Client: The target is a four helix bundle protein from bacteria. The surface the binder covers is made of helices, where small nonpolar patches sit among many charged side chains of both signs. The binder is a nanobody, and residues are numbered sequentially along each chain as shown.

Target sequence: MKDFRELKCWQACRELQLFVVKKVVPLLPKEEKYRLVDQIVRAARSTTANIAEGYGRYHYLDNAKFCSNSRGSSYEVLDRLQAARDEELISEETFKEGEVLVWDAVKITNGYMNYLKKAKDPNA

Starting design: QVQLQESGGGLVQAGGSLRLSCAASGNSISFYTMGWYRQAPGKEREFVAAIYILGDTLYADSVKGRFTISRDNAKNTVYLQMNSLKPEDTAVYYCASSVGEYWGQGTQVTVSS

A model of the two together, with the target as the first chain:
């Protein structure tokens, strides 16, 4: 494994981040730029950023803590997508696309966290 | 970075079937959400189907039950099986990764009535 970009959890989070930035944001009204847009983009970017930062940590359990933060940000994206759907700013189809991406990010991140918590840490 | 090349388009009668292929190179498709989009003349490109990193699939309502997306990671190829084709399915079909970060050149599907 060459770096964090080969991690499946990072890749899943990246797919979620790209979906938010490339598909969801263009659908949102301009008046939401400093409200819903800002909230969901920050949460989406935090999903990948936390995986990358955790990867740079010396201890596996520190890494797992950042992965937990990434998972929390994935749930925040889901909440903001639900708000966008409830306010009829995105279609149900777009919401379902995002929901699959969020659950993939959560599931794969959980698997990686379990590995970090159970594996013998060469730095421990 | 991934390069995508579609094939398998053509002319088919309504009710018929086609299978589109999307050969990928430059990176493994297992790292990306892969999808099919289509664009009819004078219309915006629309979502058709996606297959996600864990293998879950999603379809546009207009094609659900008729189209099936699949992938073969060993061949680095994504497929779209299109059954019960209708004239309304006539379009250029594009393979895409990561919600359109990378696009193929497109393949024409024409469904005659």
């Amino acid at each position: 494994m060459k770096d964090f970009r080969e991690l499946k959890c990072w890749q899943a989070c990246r797919e979620l981040q790209l979906f938010v930035v490339k598909k969801v944001v263009p659908l949102l009204p301009k008046e939401e730029k400093y409200r819903l847009v800002d909230q969901i983009v920050r949460a989406a970017r935090s999903t990948t950023a936390n995986i990358a930062e955790g990867y740079g940590r010396y201890h596996y359990l520190d890494n797992a803590k950042f992965c937990s933060n990434s998972r929390g940000s994935s749930y925040e994206v889901l909440d903001r997508l639900q708000a966008a759907r409830d306010e009829e700013l995105i279609s149900e189809e777009t919401f379902k696309e995002g929901e699959v991406l969020v659950w993939d990010a959560v599931k794969i991140t959980n698997g990686y966290m379990n590995y970090l918590k159970k594996a013998k840490d060469p730095n421990a | 970075q991934v390069q995508l090349q579609e094939s398998g388009g053509g002319l088919v009668q309504a009710g018929g079937s086609l299978r589109l292929s999307c050969a990928a190179s430059g990176n493994s498709i297992s790292f990306y959400t892969m999808g099919w989009y289509r664009q009819a003349p004078g219309k915006e490109r629309e979502f058709v189907a996606a297959i996600y990193i864990l293998g879950d699939t999603l379809y546009a309502d207009s094609v659900k039950g008729r189209f099936t997306i699949s992938r073969d990671n060993a061949k680095n190829t994504v497929y779209l099986q299109m059954n019960s084709l209708k004239p309304e399915d006539t379009a250029v079909y594009y393979c895409a990764s990561s919600v359109g970060e990378y696009w193929g050149q497109g393949t024409q599907v024409t469904v005659s009535s």

What holds the starting design in place?

Consultant: All three CDR loops contribute. In CDR1, the binder's Phe31 packs on target Gln11, and Thr33 hydrogen-bonds to target Glu15 through both its backbone and its side chain. In CDR2, Tyr52 lies on Val100 and Leu101, Ile53 on Ala12, Leu54 on Asp104, Lys107 and Ile108, and Leu58 on Lys96 and Glu97. Asp56 sits close to target Asp104, which carries the same charge. In CDR3, Ser98 hydrogen-bonds to Glu15, Val99 packs on Phe19 and Lys23, and Glu101 forms a salt bridge with Arg14. Framework residue Phe47 adds packing on Glu93. Both the structures and the verdicts here are computed: they rest on predictions about the interface, not on measured binding.

Client: Start with T33S in CDR1. Thr33 makes those two kinds of hydrogen bond to target Glu15. Is T33S an upgrade?

Consultant: Yes, a predicted upgrade, and the change is carried forward. Ser33 keeps both the backbone and the side-chain hydrogen bond to Glu15. The only other difference is that the binder's Lys64 now sits near target Lys96, a like-charge pairing that should not help. The contacts therefore don't explain the gain; they show only that the smaller hydroxyl residue does the same job.

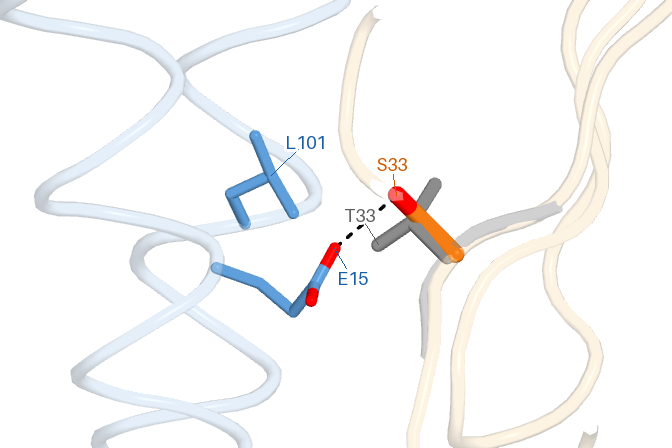
T33S in close-up, with the old side chain gray, the new one orange, and target residues Glu15 and Leu101 blue. These views use one predicted model apiece and draw its polar contacts as dashes; the discussion ignores those that don't recur across predictions.

Client: Next is E101Y in CDR3. Glu101 holds target Arg14 in a salt bridge. For binding to the target, is the E101Y variant an upgrade or a downgrade?

Consultant: Neither; the prediction is a sideways move, so Glu101 stays. Tyr101 gives up the salt bridge and packs on target Lys22 instead. A large aromatic ring resting on a long lysine side chain may roughly make up for the lost charge pairing.

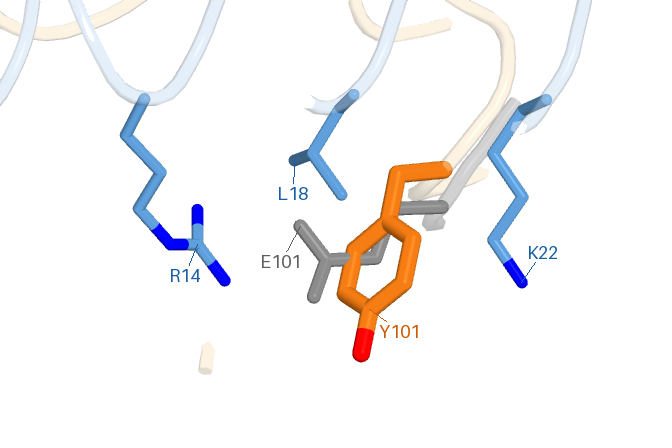
E101Y in close-up, with target residues Arg14, Leu18 and Lys22.

Client: Now L58Y, at the end of CDR2. Leu58 packs on target Lys96 and Glu97. How does the change affect this binder compared with the running best?

Consultant: It probably underperforms the running best by a wide margin, so Leu58 stays. With Tyr58, the model finds no placement on the target that can be trusted, so there are no new contacts to read. One possible reason is that tyrosine is bulkier than leucine and brings a polar hydroxyl to a spot where a nonpolar side chain had been packing.

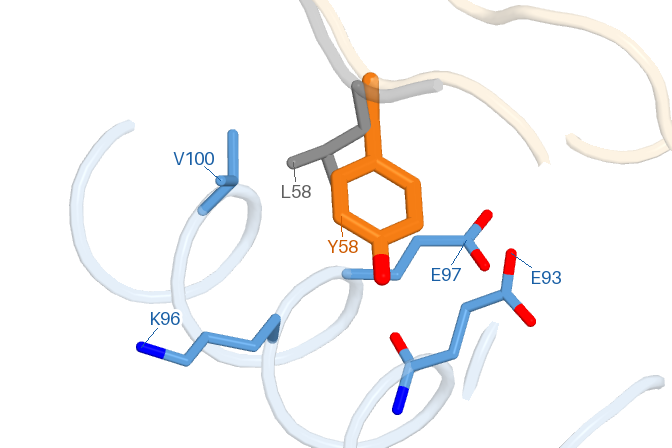
L58Y in close-up, with target residues Glu93, Lys96, Glu97 and Val100.

Client: Consider I53A, also in CDR2. In the running best, Ile53 packs on target Gln11 and Ala12. Is I53A an upgrade?

Consultant: No, a predicted downgrade, and a large one; Ile53 remains. The variant gets no reliable pose. Alanine is nonpolar too, but much smaller, so it probably offers too little surface to cover Gln11 and Ala12.

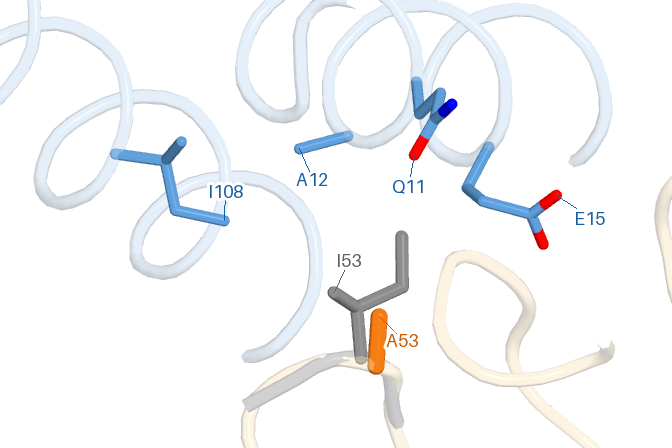
I53A in close-up, the variant laid onto the earlier design's pose, with target residues Gln11, Ala12, Glu15 and Ile108.

Client: Back in CDR1, take F31R. Phe31 packs on target Gln11. For binding to the target, is the F31R variant an upgrade or a downgrade?

Consultant: An upgrade, by prediction, and Arg31 joins the running best. It still packs on Gln11 and adds a salt bridge with target Glu6. The likely reason is charge: a long, positive side chain can keep the old contact and also pair with a nearby acid.

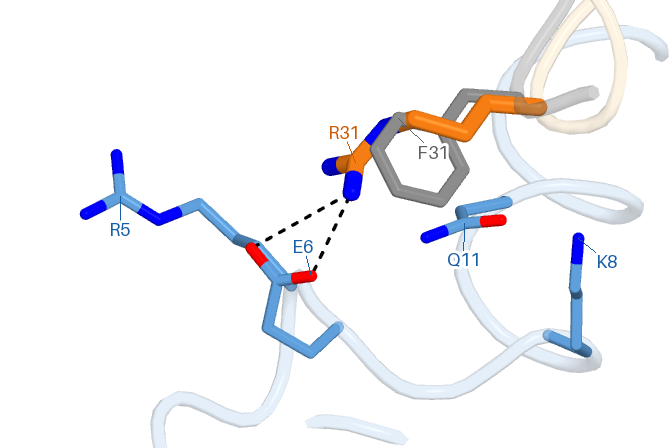
F31R in close-up, with target residues Arg5, Glu6, Lys8 and Gln11.

Client: Its neighbour is next: Y32H. Tyr32 makes only marginal contact with target Glu15. How does this change compare with the running best?

Consultant: It probably underperforms the running best, so Tyr32 stays. His32 does gain a hydrogen bond to Glu15, and the binder's Asp56 picks up a salt bridge with target Lys107. Against that, Arg31 loses its salt bridge with Glu6. This is a mixed ledger, and the contacts alone don't settle why the design is predicted to be worse.

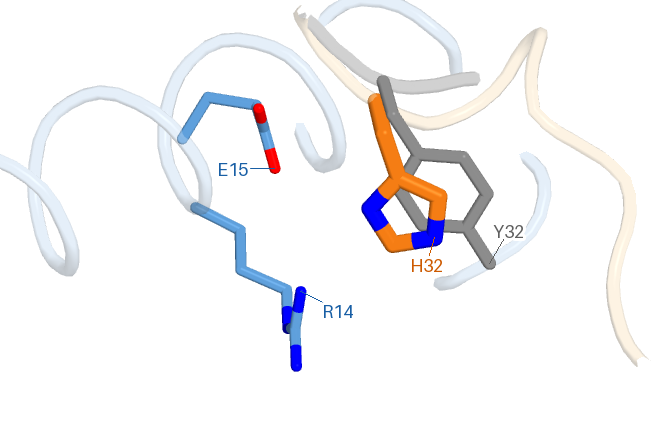
Y32H in close-up, with target residues Arg14 and Glu15.

Client: Return to position 58 with L58H. Leu58 still packs on target Lys96 and Glu97. Is L58H an upgrade?

Consultant: No, a downgrade, and the predicted drop is large. Leu58 is retained. The whole pose shifts: His58 just grazes target Arg5, and the binder's Phe47 no longer packs on Glu93. Histidine is more polar than leucine, so it is probably a poor stand-in for a nonpolar contact here.

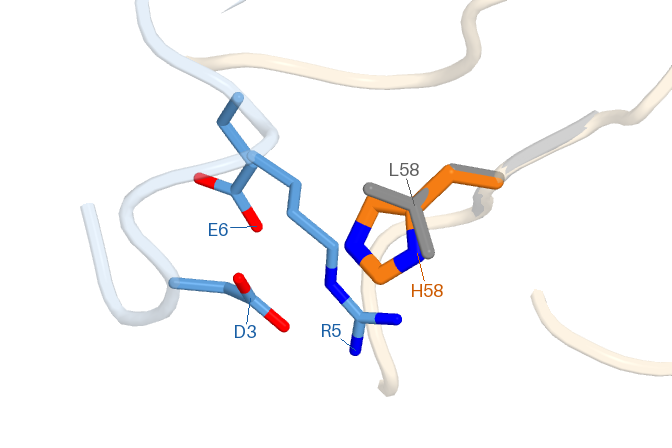
L58H in close-up, the old binder laid onto the new pose, with target residues Asp3, Arg5 and Glu6.

Client: In CDR3, look at V99P. Val99 packs on target Phe19 and Lys23. For binding to the target, is the V99P variant an upgrade or a downgrade?

Consultant: A downgrade, predicted to be severe, so Val99 stays. No dependable pose emerges. Proline is nonpolar as well, so greasiness is not the obvious problem; its rigid ring, which restricts the backbone, may not suit this loop.

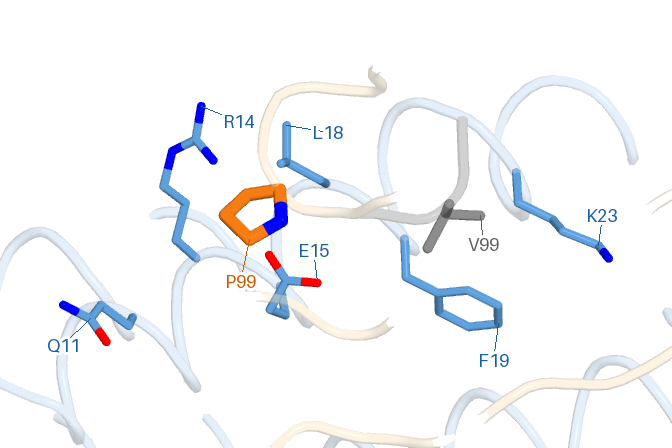
V99P in close-up, the variant laid onto the earlier design's pose, with target residues Gln11, Arg14, Glu15, Leu18, Phe19 and Lys23.

Client: Position 101 again, this time E101D. Glu101 has its salt bridge with target Arg14, and aspartate carries the same charge. How does the change affect this binder compared with the running best?

Consultant: It probably underperforms the running best, and by a lot; Glu101 is kept. The model can't place this variant with confidence. Aspartate is one carbon shorter, so it may fail to reach Arg14, and it lacks the bulk that let Tyr101 pack on Lys22 instead.

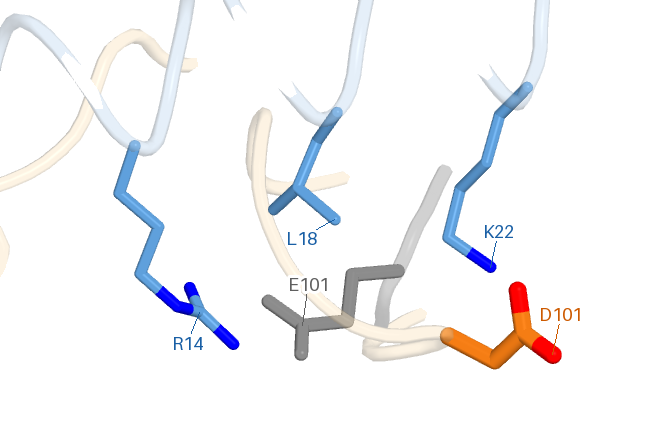
E101D in close-up, the variant laid onto the earlier design's pose, with target residues Arg14, Leu18 and Lys22.

Client: Then S33D. Ser33, now part of the running best, hydrogen-bonds to target Glu15 through backbone and side chain. Is S33D an upgrade?

Consultant: No, a predicted downgrade of large size, and Ser33 stays. The variant has no convincing pose. The probable reason is charge: Asp33 would bring a negative group up to Glu15, which is also negative, where serine and threonine offer a neutral hydroxyl.

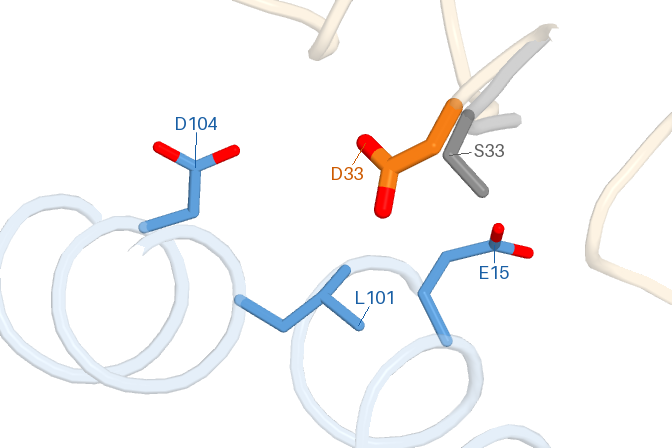
S33D in close-up, the variant laid onto the earlier design's pose, with target residues Glu15, Leu101 and Asp104.

Client: In CDR2 there is Y52R. Tyr52 packs on target Val100 and Leu101. For binding to the target, is the Y52R variant an upgrade or a downgrade?

Consultant: A downgrade, again a large one by prediction, so Tyr52 remains. Arg52 leaves the model without a credible pose. Val100 and Leu101 are nonpolar, and a charged side chain is likely a worse partner for them than an aromatic ring.

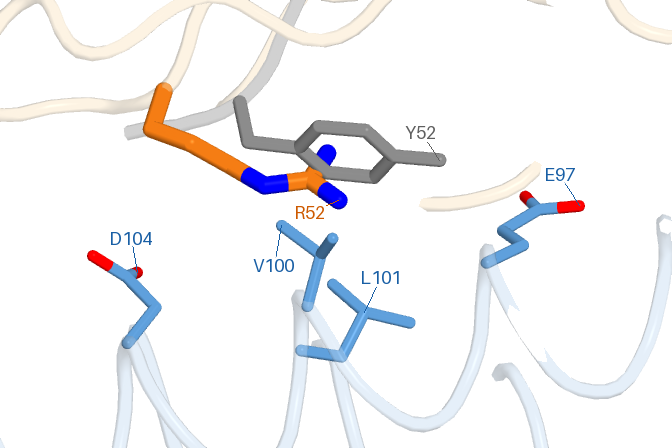
Y52R in close-up, with target residues Glu97, Val100, Leu101 and Asp104.

Client: Now D56S. Asp56 sits near target Asp104, negative beside negative. How does this change affect the binder compared with the running best?

Consultant: It probably outperforms the running best, and Ser56 is carried forward. Ser56 makes only light contact with Val100 and Asp104, so it adds little grip of its own. The gain more likely comes from removing the repulsion between two like charges.

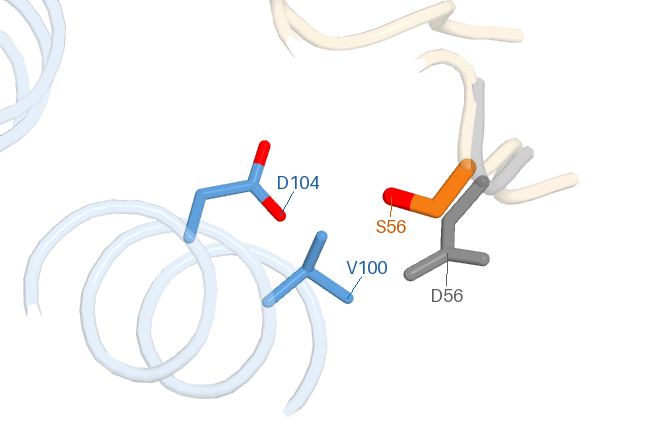
D56S in close-up, with target residues Val100 and Asp104.

Client: Position 58 once more, with L58K. Leu58 packs on target Lys96 and Glu97, and a lysine could meet the acids nearby. Is L58K an upgrade?

Consultant: No, a downgrade by prediction, so Leu58 stays. Lys58 does form a salt bridge with Glu97, and its side chain hydrogen-bonds to the backbone of Glu93. Around it, the binder's Tyr52 packs on and hydrogen-bonds to Glu97, Ile53 packs on Glu15, and Lys64 is no longer close to Lys96. But Phe47 loses its packing on Glu93 and Glu97. The new polar contacts probably don't repay the nonpolar packing given up.

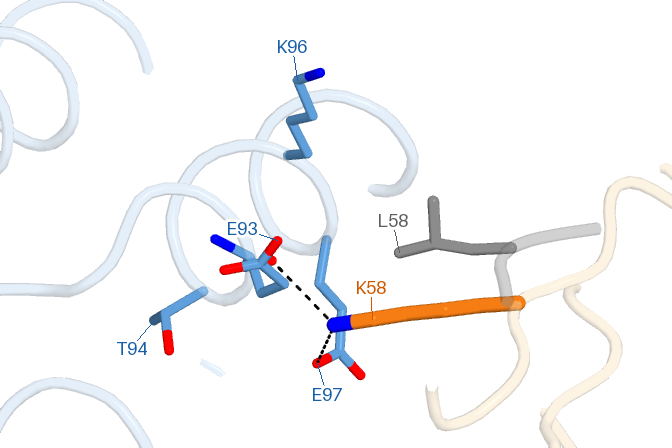
L58K in close-up, with target residues Glu93, Thr94, Lys96 and Glu97.

Client: Try V99A in CDR3. Val99 packs on target Phe19 and Lys23. For binding to the target, is the V99A variant an upgrade or a downgrade?

Consultant: A downgrade, the prediction says, and Val99 is kept. Ala99 packs on target Leu18 instead, losing Phe19 and Lys23. Elsewhere, Lys64 moves out of Lys96's neighbourhood. Alanine is smaller than valine, so it likely covers less of this nonpolar patch.

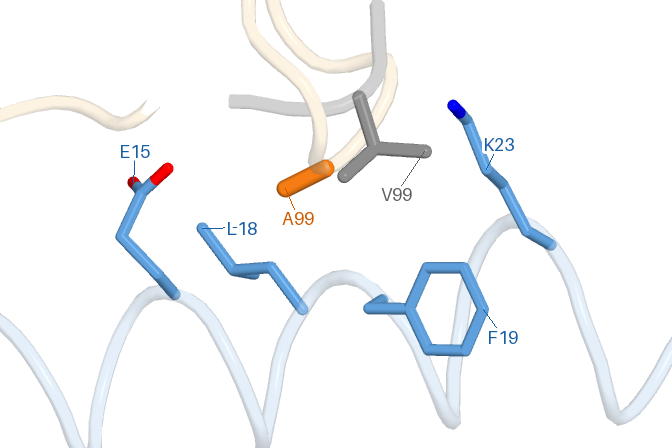
V99A in close-up, with target residues Glu15, Leu18, Phe19 and Lys23.

Client: Position 32 again, with Y32D. Tyr32 only brushes target Arg14 and Glu15. How does the change affect this binder compared with the running best?

Consultant: It probably matches the running best, so Tyr32 stays. Asp32 itself holds no lasting contact. Around it, Tyr52 packs on Glu15 and hydrogen-bonds to Glu97, and the backbone of Ile53 hydrogen-bonds to Glu15. In exchange, the backbone hydrogen bonds from Ser30 to Lys8 and from Ser33 to Glu15 disappear, as does the salt bridge between Arg31 and Glu6. Gains and losses may cancel, though the contacts don't show why His32 is predicted to do worse.

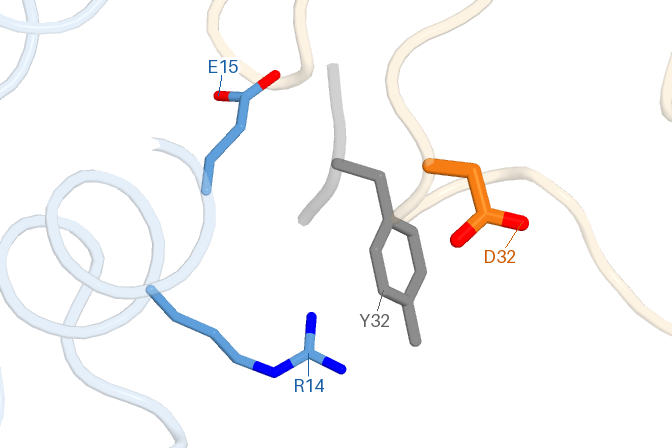
Y32D in close-up, with target residues Arg14 and Glu15.

Client: Back to position 53, with I53L. Ile53 now packs on target Gln11, Ala12 and Ile108. Is I53L an upgrade?

Consultant: Yes, an upgrade by prediction, and Leu53 is carried forward. It keeps Ala12 and Ile108, lets go of Gln11, and gains a hydrogen bond from its backbone to Asp104. The backbone hydrogen bond from Ser30 to Lys8 is lost. Leucine is as large and as nonpolar as isoleucine, so the packing largely survives, and the new hydrogen bond may tip the balance.

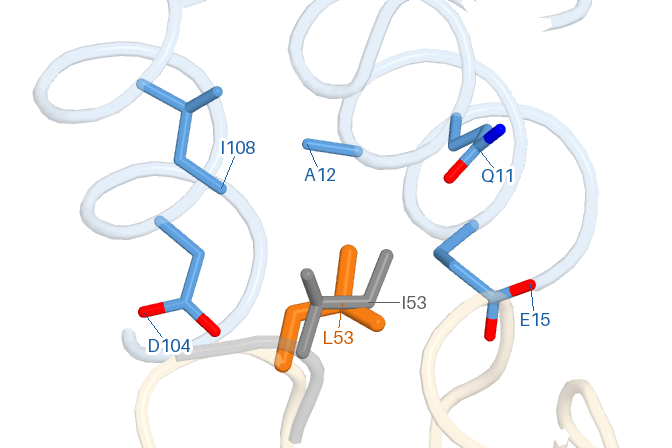
I53L in close-up, with target residues Gln11, Ala12, Glu15, Asp104 and Ile108.

Client: And next door, L54I. Leu54 packs on target Asp104, Lys107 and Ile108. For binding to the target, is the L54I variant an upgrade or a downgrade?

Consultant: A downgrade, as predicted, so Leu54 stays. Ile54 still packs on Asp104 and Lys107 and adds a backbone hydrogen bond to Asp104, while Leu53 packs on Gln11. What goes missing is the contact with Ile108, and losing that nonpolar partner is the likeliest cause.

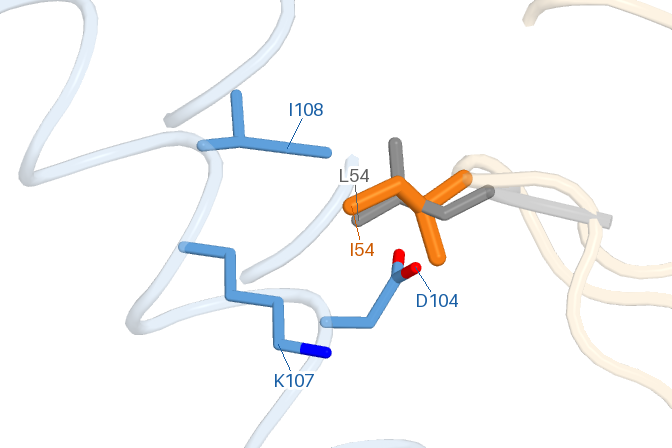
L54I in close-up, with target residues Asp104, Lys107 and Ile108.

Client: Which design comes out best overall?

Consultant: The one that carries T33S, F31R, D56S and I53L together. It is predicted to be far better than the starting design, and its modelled interface is confident.

Final design: QVQLQESGGGLVQAGGSLRLSCAASGNSISRYSMGWYRQAPGKEREFVAAIYLLGSTLYADSVKGRFTISRDNAKNTVYLQMNSLKPEDTAVYYCASSVGEYWGQGTQVTVSS

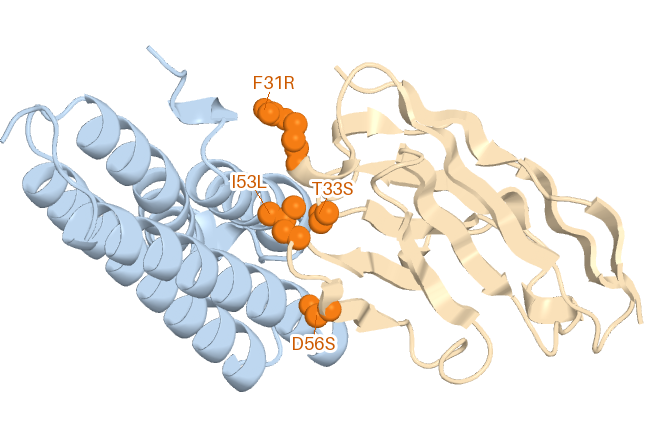
The whole final complex, with the target pale blue, the binder pale orange, and the side chains that differ from the start shown as orange spheres.

Client: So what does this target want from a binder?

Consultant: The predictions favor nonpolar side chains of the right size in CDR2. Position 58 wants leucine: tyrosine, histidine and lysine all fall short, even though lysine finds a salt bridge. Position 53 needs a large aliphatic residue, with leucine ahead of isoleucine and alanine far too small. Position 54 prefers leucine, which reaches Ile108. Position 52 suits tyrosine over Val100 and Leu101, and arginine does badly there.

In CDR3, position 99 favors valine on Phe19 and Lys23, over both alanine and proline. Position 101 accepts glutamate, which pairs with Arg14, or tyrosine, which packs on Lys22, but not the shorter aspartate.

In CDR1, position 33 wants a small neutral hydroxyl residue facing Glu15, with serine ahead of threonine for reasons the contacts don't reveal. Position 31 gains from arginine, which can reach Glu6. Position 32 is harder to read: aspartate matches tyrosine, histidine is worse, and the contacts don't say why.

Above all, match charge to place. Avoid negative side chains facing Glu15 or Asp104, and don't trade away nonpolar packing just to gain a polar contact. Ser98 and Phe47 also touch the target in the final model, but no change was tried at either, so how much they matter remains open.